# Trial-by-trial design of a minibinder against a TfoX C-terminal domain

The target is a TfoX C-terminal domain-containing protein from Actinomycetota; the chain used here may be only one domain of it.

Target sequence: MTAPDCAFGLTKLPNIGKQTAALLEAAGIATPAELRRVGSVDAAVRMAAVRPDDPPCRSMLSGLEGAIRGVRWHVIPQHQREALWREYQLRLAAQARQAGESPG

The site is mostly helical. One patch is small and apolar: A26, A27 and G28, together with A49, V50 and P52. Beside it lie charged residues, with E34 and D42 on the acidic side and R46 and R91 on the basic side. A further stretch runs through Q95, Q98, A99 and G100 to the acidic E101.

The binder is a 93-residue minibinder that combines strands and helices.

Starting design: SGHFFRIGNVNAFLYRKKKKGYVAVFFQLPGLPSIVANSKLLKRILGKNPKKISKEFIKKVAEEVDKEVRGKEISNEEFRKIVERAFRKVLKQ

Predicted structure:
């Protein structure tokens, strides 16, 4: 499960340890460039699908955004972190409705 | 383990957790959020156990999605519908 040290620099990003890097790889995000392209909220949604029993928490989502910006997550203003969390929760709720929809 | 496919502008990714027997598939167009099809959604769409979804099946779905989206501006909702239709179409093949 652990990503190798040559996982192309994900663990070199702020806020991203080996476990988060491995989860990103499982979610189809192997490089910092891919993480920037995908964005923090979309990445978290994918990570939640890969690990439904322990989806990204608030601090992990902020950590992803910080990694994208190149800063430690607590540097991000609280209102922005709250907005990201809200967007992520809305995406999860929409996904749950989609999965519960009746065929046809 | 994961398998990546790029067909035109469509990125697709198949994740399989063999020990737990569940699967997730992601489809992405540039500029749009990913469409996520986890085991629950796949079971609803396919009407059967998604544990046996092959890489070849997902590649064919991505190819069908590419045909539907090529040359068009697509909303996220329409992209979601295209992905679902593609799954059903390939399933019938």
């Amino acid at each position: 499960m652990t990503a190798p040290d040559c996982a192309f620099g994900l663990t070199k990003l702020p806020n991203i340890g080996k476990q988060t890097a491995a989860l990103l790889e499982a979610a189809g995000i192997a490089t910092p460039a891919e993480l920037r392209r995908v964005g923090s909220v979309d990445a978290a949604v994918r990570m939640a699908a890969v690990r439904p029993d322990d989806p990204p928490c608030r601090s992990m989502l902020s950590g992803l955004e910080g990694a994208i910006r190149g800063v430690r997550w607590h540097v991000i203003p609280q209102h922005q972190r709250e907005a990201l969390w809200r967007e992520y929760q809305l995406r999860l709720a929409a996904q749950a409705r989609q999965a519960g929809e009746s065929p046809g | 383990s994961g398998h990546f496919f790029r067909i035109g502008n469509v990125n697709a990714f198949l994740y399989r957790k063999k020990k737990k027997g569940y699967v997730a598939v992601f489809f992405q167009l540039p500029g749009l959020p990913s469409i996520v099809a986890n085991s629950k959604l796949l079971k609803r769409i396919l009407g059967k156990n998604p544990k046996k979804i092959s890489k070849e099946f997902i590649k064919k779905v991505a190819e069908e999605v590419d045909k539907e989206v090529r040359g068009k501006e697509i909303s996220n909702e329409e992209f979601r519908k295209i992905v679902e239709r593609a799954f059903r179409k390939v399933l019938k093949q």

In the starting model, binder residues F13, Y15, Y22 and F26 covered the apolar patch. Q28 hydrogen-bonded to target R46, and the S34 loop bonded to D42, R46 and R91. L41, R44 and R80 met the Q98/A99 end. Structures and binding outcomes alike are computed here; they are plausible, but nothing was measured.

Each variant was built on the reference, meaning the best design so far. A variant that outperformed it became the new reference; otherwise its substitutions were dropped.

## 1. R44E + R80K

Both substitutions were in binder helices. R44 hydrogen-bonded to the backbone of target Q98 and A99 and lay against A99, while R80 rested on Q98. The variant underperformed the reference by a wide margin in silico. The model gave no dependable placement, so no new contacts can be read. A likely factor is that E44 put a negative charge near target E101, though R80K changed at the same time.

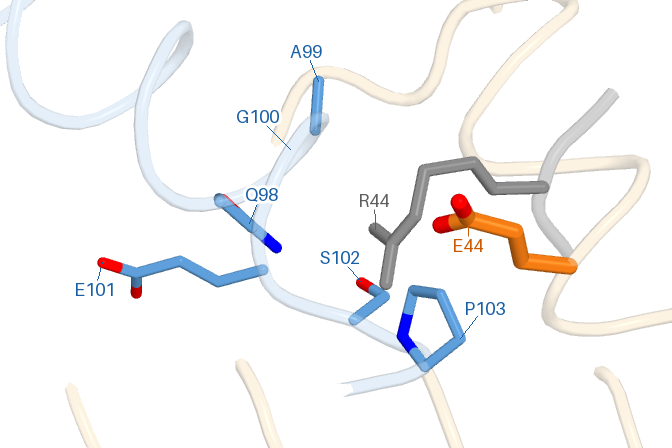
Close-up of R44E with target residues Q98, A99, G100, E101, S102 and P103; the old side chain is gray, the new one orange and the target's residues blue. These views use one predicted model apiece and draw its polar contacts as dashes; the text follows the consensus of the predictions, so the two can differ.

## 2. R44Y + K40R

These substitutions shared helix 1. R44 made the backbone hydrogen bonds to Q98 and A99 described above, and K40 only grazed A99. In silico, the variant underperformed the reference. R40 now lay firmly against A99, but Y44 sat against E101 and no longer bonded to the backbone. Tyrosine also lacks arginine's positive charge, which probably suited this acidic end less well.

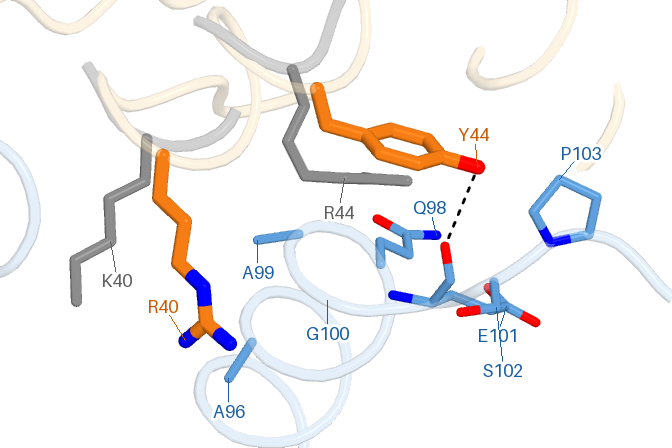
Close-up of R44Y and K40R with target residues A96, Q98, A99, G100, E101, S102 and P103.

## 3. F4R + L41V

F4, on strand 1, had no steady contact with the target. L41, on helix 1, lay against Q98 and A99. This variant far outperformed the reference in silico, and both substitutions were carried forward. R4 formed a salt bridge with target E34 and hydrogen-bonded to the backbone of G28, while V41 kept both of L41's contacts. The new charge pairing is the likelier source of the predicted gain, but the two substitutions were not separated.

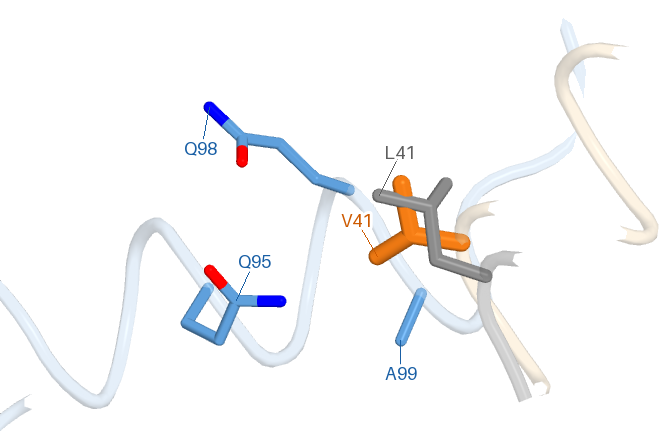
Close-up of L41V with target residues Q95, Q98 and A99.

## 4. Y22K

In the new reference, Y22 on strand 3 lay against A49 and P52 and hydrogen-bonded to the backbone of A49. Replacing it with lysine made the variant underperform in silico. K22 made only marginal contact with P52 and D53. The loss of the aromatic ring's contact with A49 probably mattered.

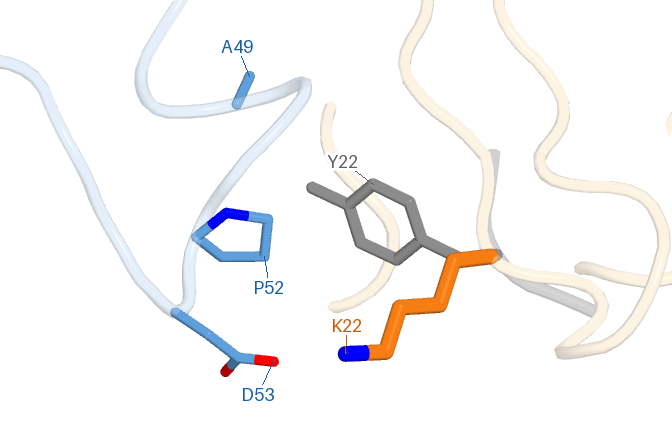
Close-up of Y22K with target residues A49, P52 and D53.

## 5. N49D

N49 sat on binder helix 2, without steady contact with the target. The variant underperformed the reference in silico, yet D49 touched nothing either. Changes appeared elsewhere: Y22 exchanged its A49 contacts for a hydrogen bond to D53, F26 came away from A49, and A24 and N38 moved onto A49. These contacts do not clearly explain the result.

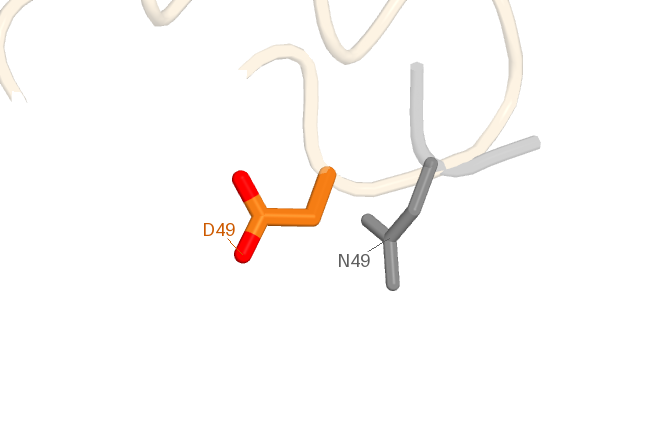
Close-up of N49D, with no target residue close enough to be drawn.

## 6. Y15L + K40M

Y15, on strand 2, lay against A26 and V50; K40 lay against A99. With both replaced, the variant fell far short of the reference, underperforming it heavily in silico. L15 kept V50 but lost A26, whereas M40 held on to A99 and R44 gained contact there. Leucine's lack of an aromatic ring may be the reason, although the pair was tested together.

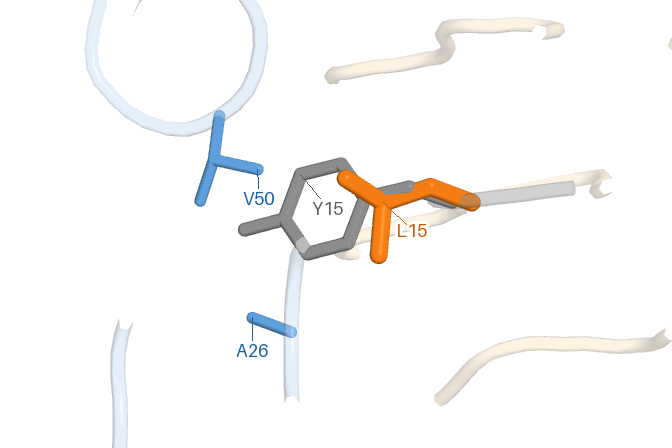
Close-up of Y15L with target residues A26 and V50.

## 7. F26W + N38H

F26, on strand 3, was a central contact, touching A27, R46, A49 and V50. N38, in a loop, merely brushed Q95. The variant far underperformed the reference in silico. W26 kept A27, R46 and V50 but lost A49, and H38 grazed A49 instead of Q95. K40 also lost A99, while A24 gained A49. Tryptophan's larger ring system may have fitted this patch less well, but H38 cannot be ruled out.

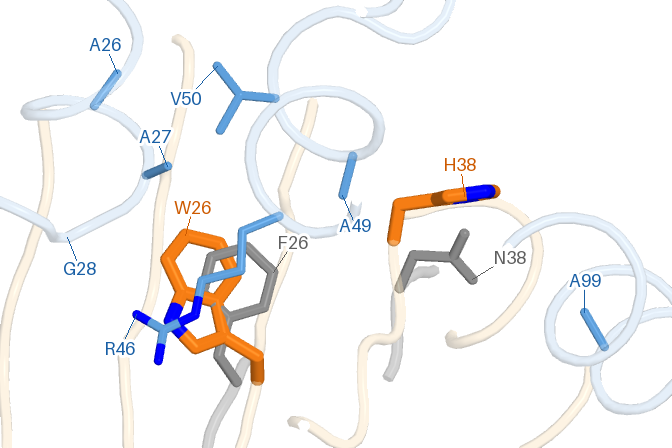
Close-up of F26W and N38H with target residues A26, A27, G28, R46, A49, V50 and A99.

## 8. F26L + S34G

F26 again covered A27, R46, A49 and V50. S34 used its backbone to hydrogen-bond to D42 and R91, and its side chain to bond to D42 and R46. In silico, this variant underperformed by a large margin, with no reliable placement on the target. Leucine removed an aromatic ring and glycine removed a hydroxyl; either loss could have contributed.

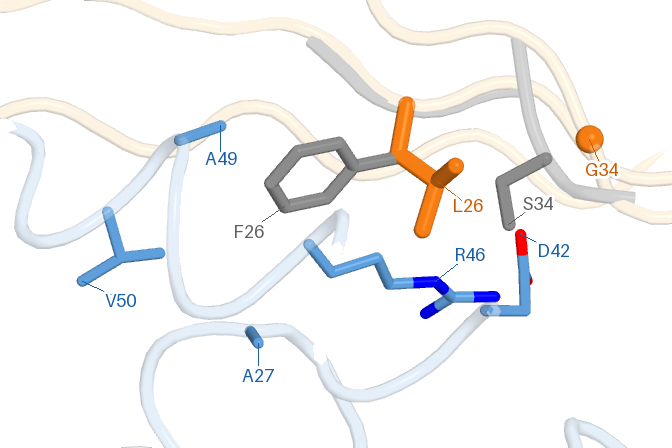
Close-up of F26L and S34G, with the variant laid onto the earlier design's pose and target residues A27, D42, R46, A49 and V50 drawn.

## 9. N11D

N11, on strand 2, had no steady contact with the target. Its replacement by aspartate outperformed the reference in silico and was carried forward. D11 came just close enough to graze target R37, so opposite charges may have helped, though so slight a contact is thin evidence. Y22 also swapped its A49 contacts for a hydrogen bond to D53, a shift seen in the N49D variant too.

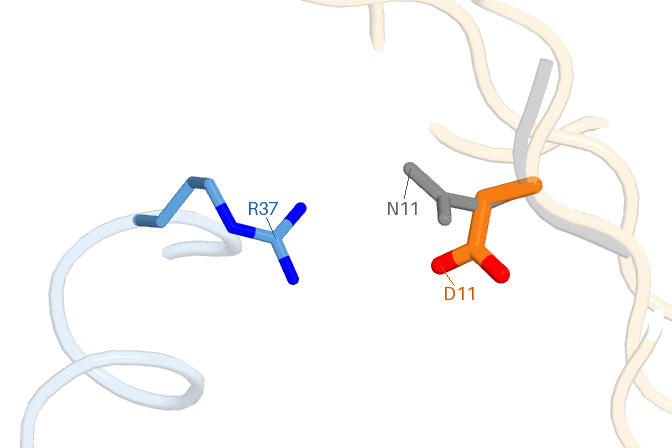
Close-up of N11D with target residue R37.

## 10. Y22K + A37L + P50V

By now Y22 lay against P52 and hydrogen-bonded to D53. Binder residues A37 and P50 had no steady contact with the target. The triple variant outperformed the reference in silico, and all three substitutions were carried forward. K22 kept P52 but lost the D53 bond, while L37 and the binder's V50 still touched nothing. Elsewhere, F13 gained A26, N38 gained a hydrogen bond to Q95, and V36 moved from Q95 to R46. Y22K alone had underperformed earlier, but there it cost contacts with A49 that this reference no longer had. The contacts do not show which substitution helped.

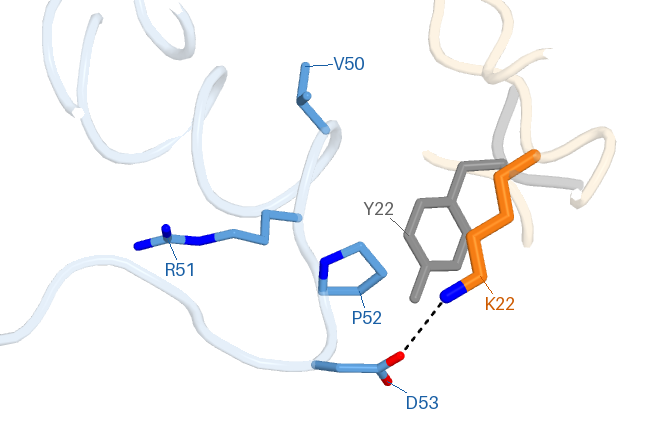
Close-up of Y22K with target residues V50, R51, P52 and D53.

## 11. A24E + R88N

A24, on strand 3, lay against target A49; R88, on helix 4, had no steady contact. The variant underperformed the reference very clearly in silico, and its placement was too uncertain to interpret. A large, charged glutamate was probably a poor match for the small, apolar A49, though R88N was changed alongside it.

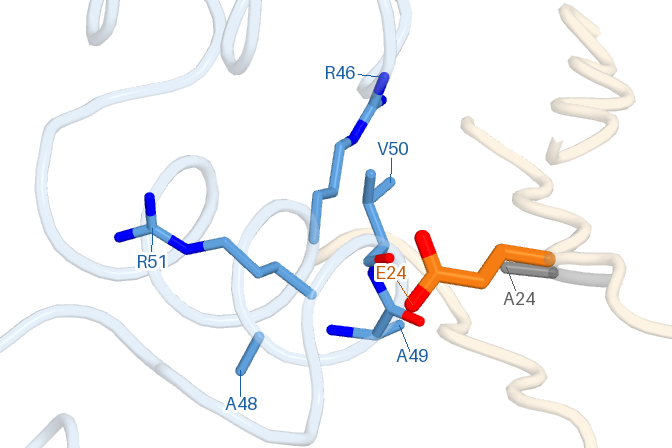
Close-up of A24E, with the variant laid onto the earlier design's pose and target residues R46, A48, A49, V50 and R51 drawn.

## 12. Y15F + F26I + R44A

Y15 touched A26 and V50, and F26 covered A27, R46, A49 and V50. R44 now did more than at the start: it hydrogen-bonded to the backbone of Q98, lay against Q98, A99 and E101, and formed a salt bridge with E101. Far weaker predicted binding followed, the variant underperforming with no trustworthy pose. Alanine cannot form that salt bridge, but three simultaneous substitutions leave the blame shared.

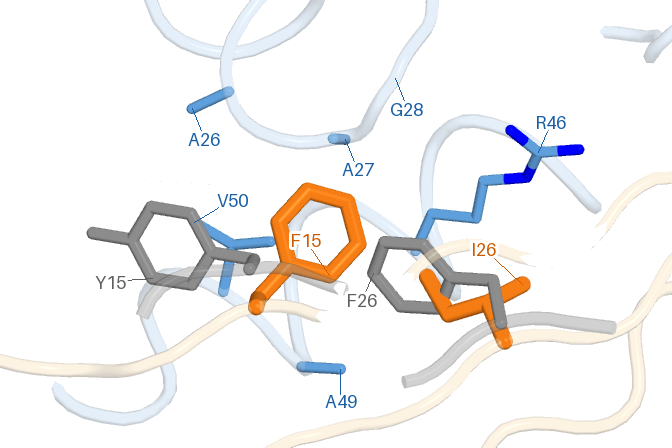
Close-up of F26I and Y15F with target residues A26, A27, G28, R46, A49 and V50.

## 13. F26Q + V41I + E84L

F26 held its usual four contacts, and V41 lay against Q98 and A99. E84, on helix 4, sat near E101, which carries the same charge. Despite removing that like charge, the variant far underperformed the reference in silico, and no pose could be relied on. Polar glutamine probably suited the apolar patch poorly, but its effect was not isolated.

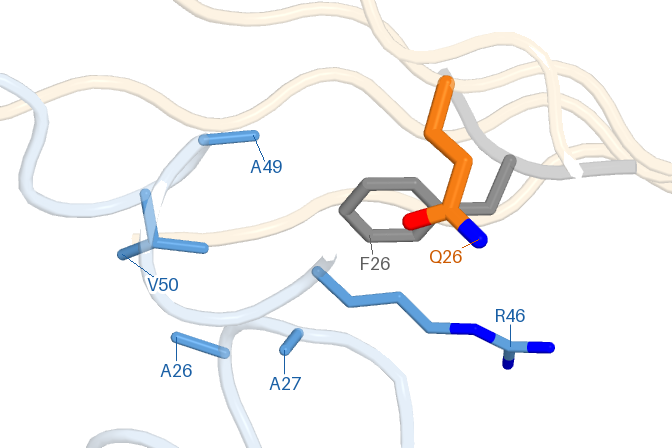
Close-up of F26Q with target residues A26, A27, R46, A49 and V50.

## 14. F26Y + N38S + R44K

F26 covered its four residues, N38 lay against A49 and Q95 with a hydrogen bond to Q95, and R44 held Q98, A99 and E101. The variant underperformed by a wide margin in silico. Y26 kept A27 and R46 but lost A49 and V50. S38 had no steady contact, and K44 merely skimmed A99 and G100. Lysine kept the positive charge but not the salt bridge, so charge alone seems not to have been enough. Q28's new hydrogen bond to D42 did not offset the combined losses.

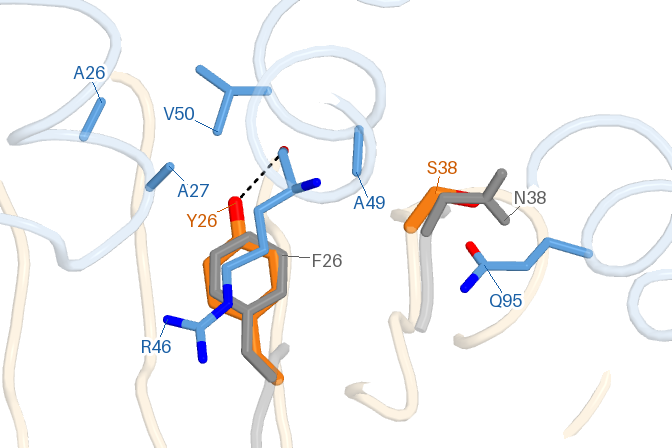
Close-up of F26Y and N38S with target residues A26, A27, R46, A49, V50 and Q95.

## 15. F13L + K20N + R44F

F13, on strand 2, lay against A26, A27 and G28. K20 had no steady contact, and R44 held the Q98–E101 end. Measured against the reference, the variant underperformed greatly in silico, without a dependable pose. Uncharged F44 could not pair with E101, which may be part of the cause; F13L may be another.

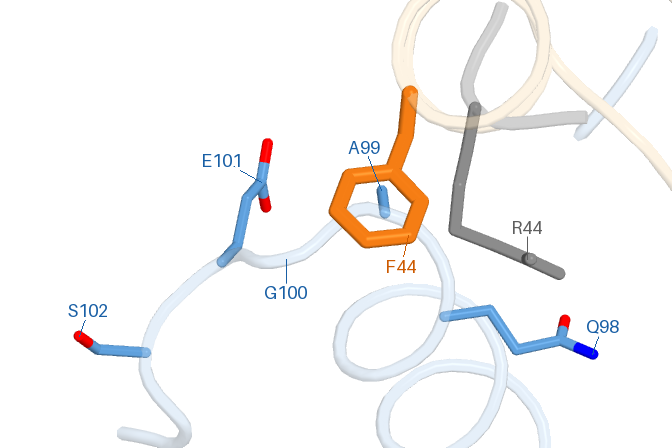
Close-up of R44F with target residues Q98, A99, G100, E101 and S102.

## 16. F13Y + Q28D + P33M

F13 covered A26, A27 and G28, Q28 hydrogen-bonded to R46, and P33 lightly touched D42 and R91. The variant underperformed the reference in silico, though not drastically. Y13 kept F13's contacts and added hydrogen bonds to the backbone of A26 and G28, while D28 formed a salt bridge with R46. M33 lost its light contacts, F26 lost A49 and V50, and S34's backbone lost D42. The new polar bonds apparently did not make up for the lost apolar contact.

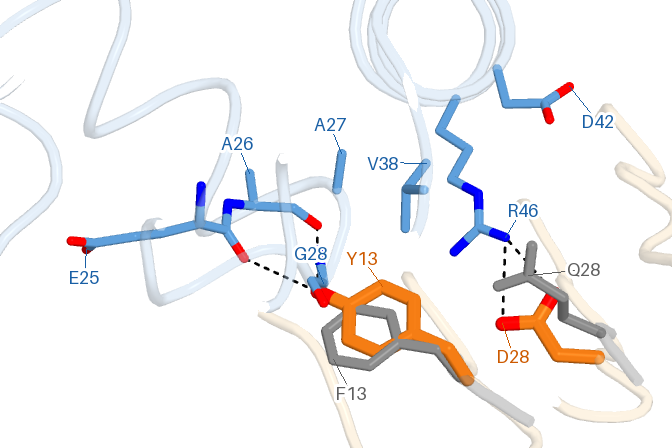
Close-up of F13Y and Q28D with target residues E25, A26, A27, G28, V38, D42 and R46.

## 17. Y15L

This time the substitution stood alone, replacing the Y15 that touched A26 and V50. It far underperformed the reference in silico. L15 again kept V50 and lost A26. K17 gained V50 and a hydrogen bond to the backbone of A49, but A24 lost A49 and F26 lost V50. Tyrosine's aromatic ring probably suits this spot better than leucine's smaller side chain.

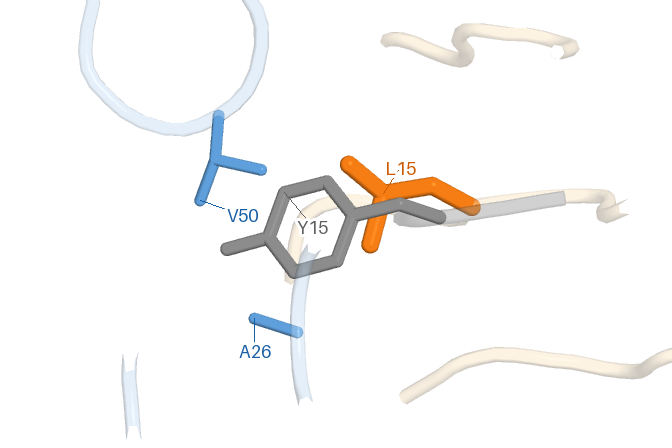
Close-up of Y15L with target residues A26 and V50.

## 18. R4V + F26M + Q28N

R4 held E34 and the backbone of G28, F26 covered its four residues, and Q28 hydrogen-bonded to R46. The variant far underperformed in silico. V4 had no steady contact, M26 kept only R46, and N28 just reached R46. Uncharged valine cannot pair with E34, but the three losses came together.

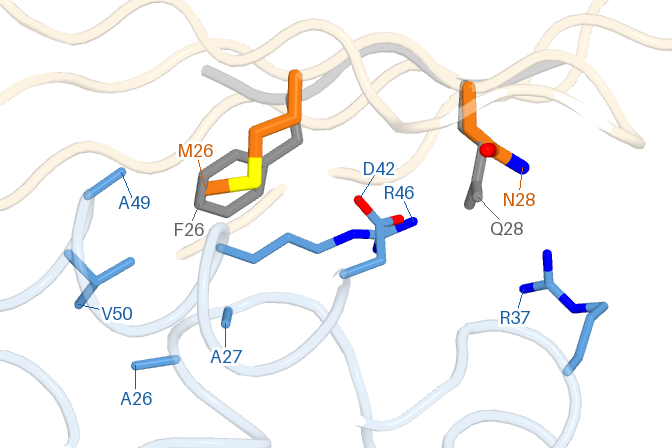
Close-up of F26M and Q28N with target residues A26, A27, R37, D42, R46, A49 and V50.

## The overall best design

The best design was the Y22K + A37L + P50V variant, which also carried F4R, L41V and N11D. It far outperformed the starting design in silico.

Final design: SGHRFRIGNVDAFLYRKKKKGKVAVFFQLPGLPSIVLNSKVLKRILGKNVKKISKEFIKKVAEEVDKEVRGKEISNEEFRKIVERAFRKVLKQ

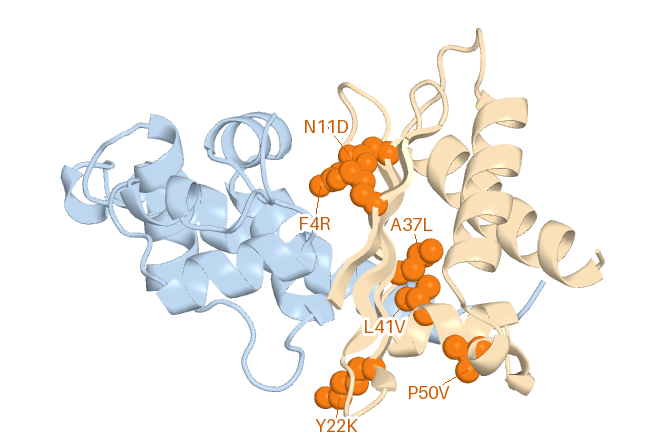
The whole final complex, with the target pale blue, the binder pale orange and the side chains that differ from the start shown as orange spheres.

## What this target wants from a binder

The predictions favor aromatic side chains over the apolar patch. F26 is the clearest case by repetition: tryptophan, leucine, isoleucine, glutamine, tyrosine and methionine all appeared in variants that far underperformed, though never alone. Y15 has firmer support, because Y15L failed to match it even by itself. F13 fits the same pattern, but its substitutions were always combined with others. At position 24, a small residue beside A49 looks preferable to a charged one.

At the Q98–E101 end, the predictions favor arginine at position 44. Glutamate, tyrosine, alanine, lysine and phenylalanine all came with weaker predicted binding, again in combinations. V41 works well beside it. E84 remains near the like-charged E101, but the one variant that removed it changed two other contacts too, so its cost is unknown.

Arginine at position 4 suits the acidic E34, and Q28 and S34 supply polar contacts to R46 and D42. Position 22 depends on context: lysine was unfavorable while tyrosine held A49, yet acceptable once that contact had gone. The modest gain from N11D and the loss from N49D are a reminder that residues with little or no contact can still shift a prediction. Above all, avoid trading away aromatic cover of the apolar patch, or placing negative charge against E101.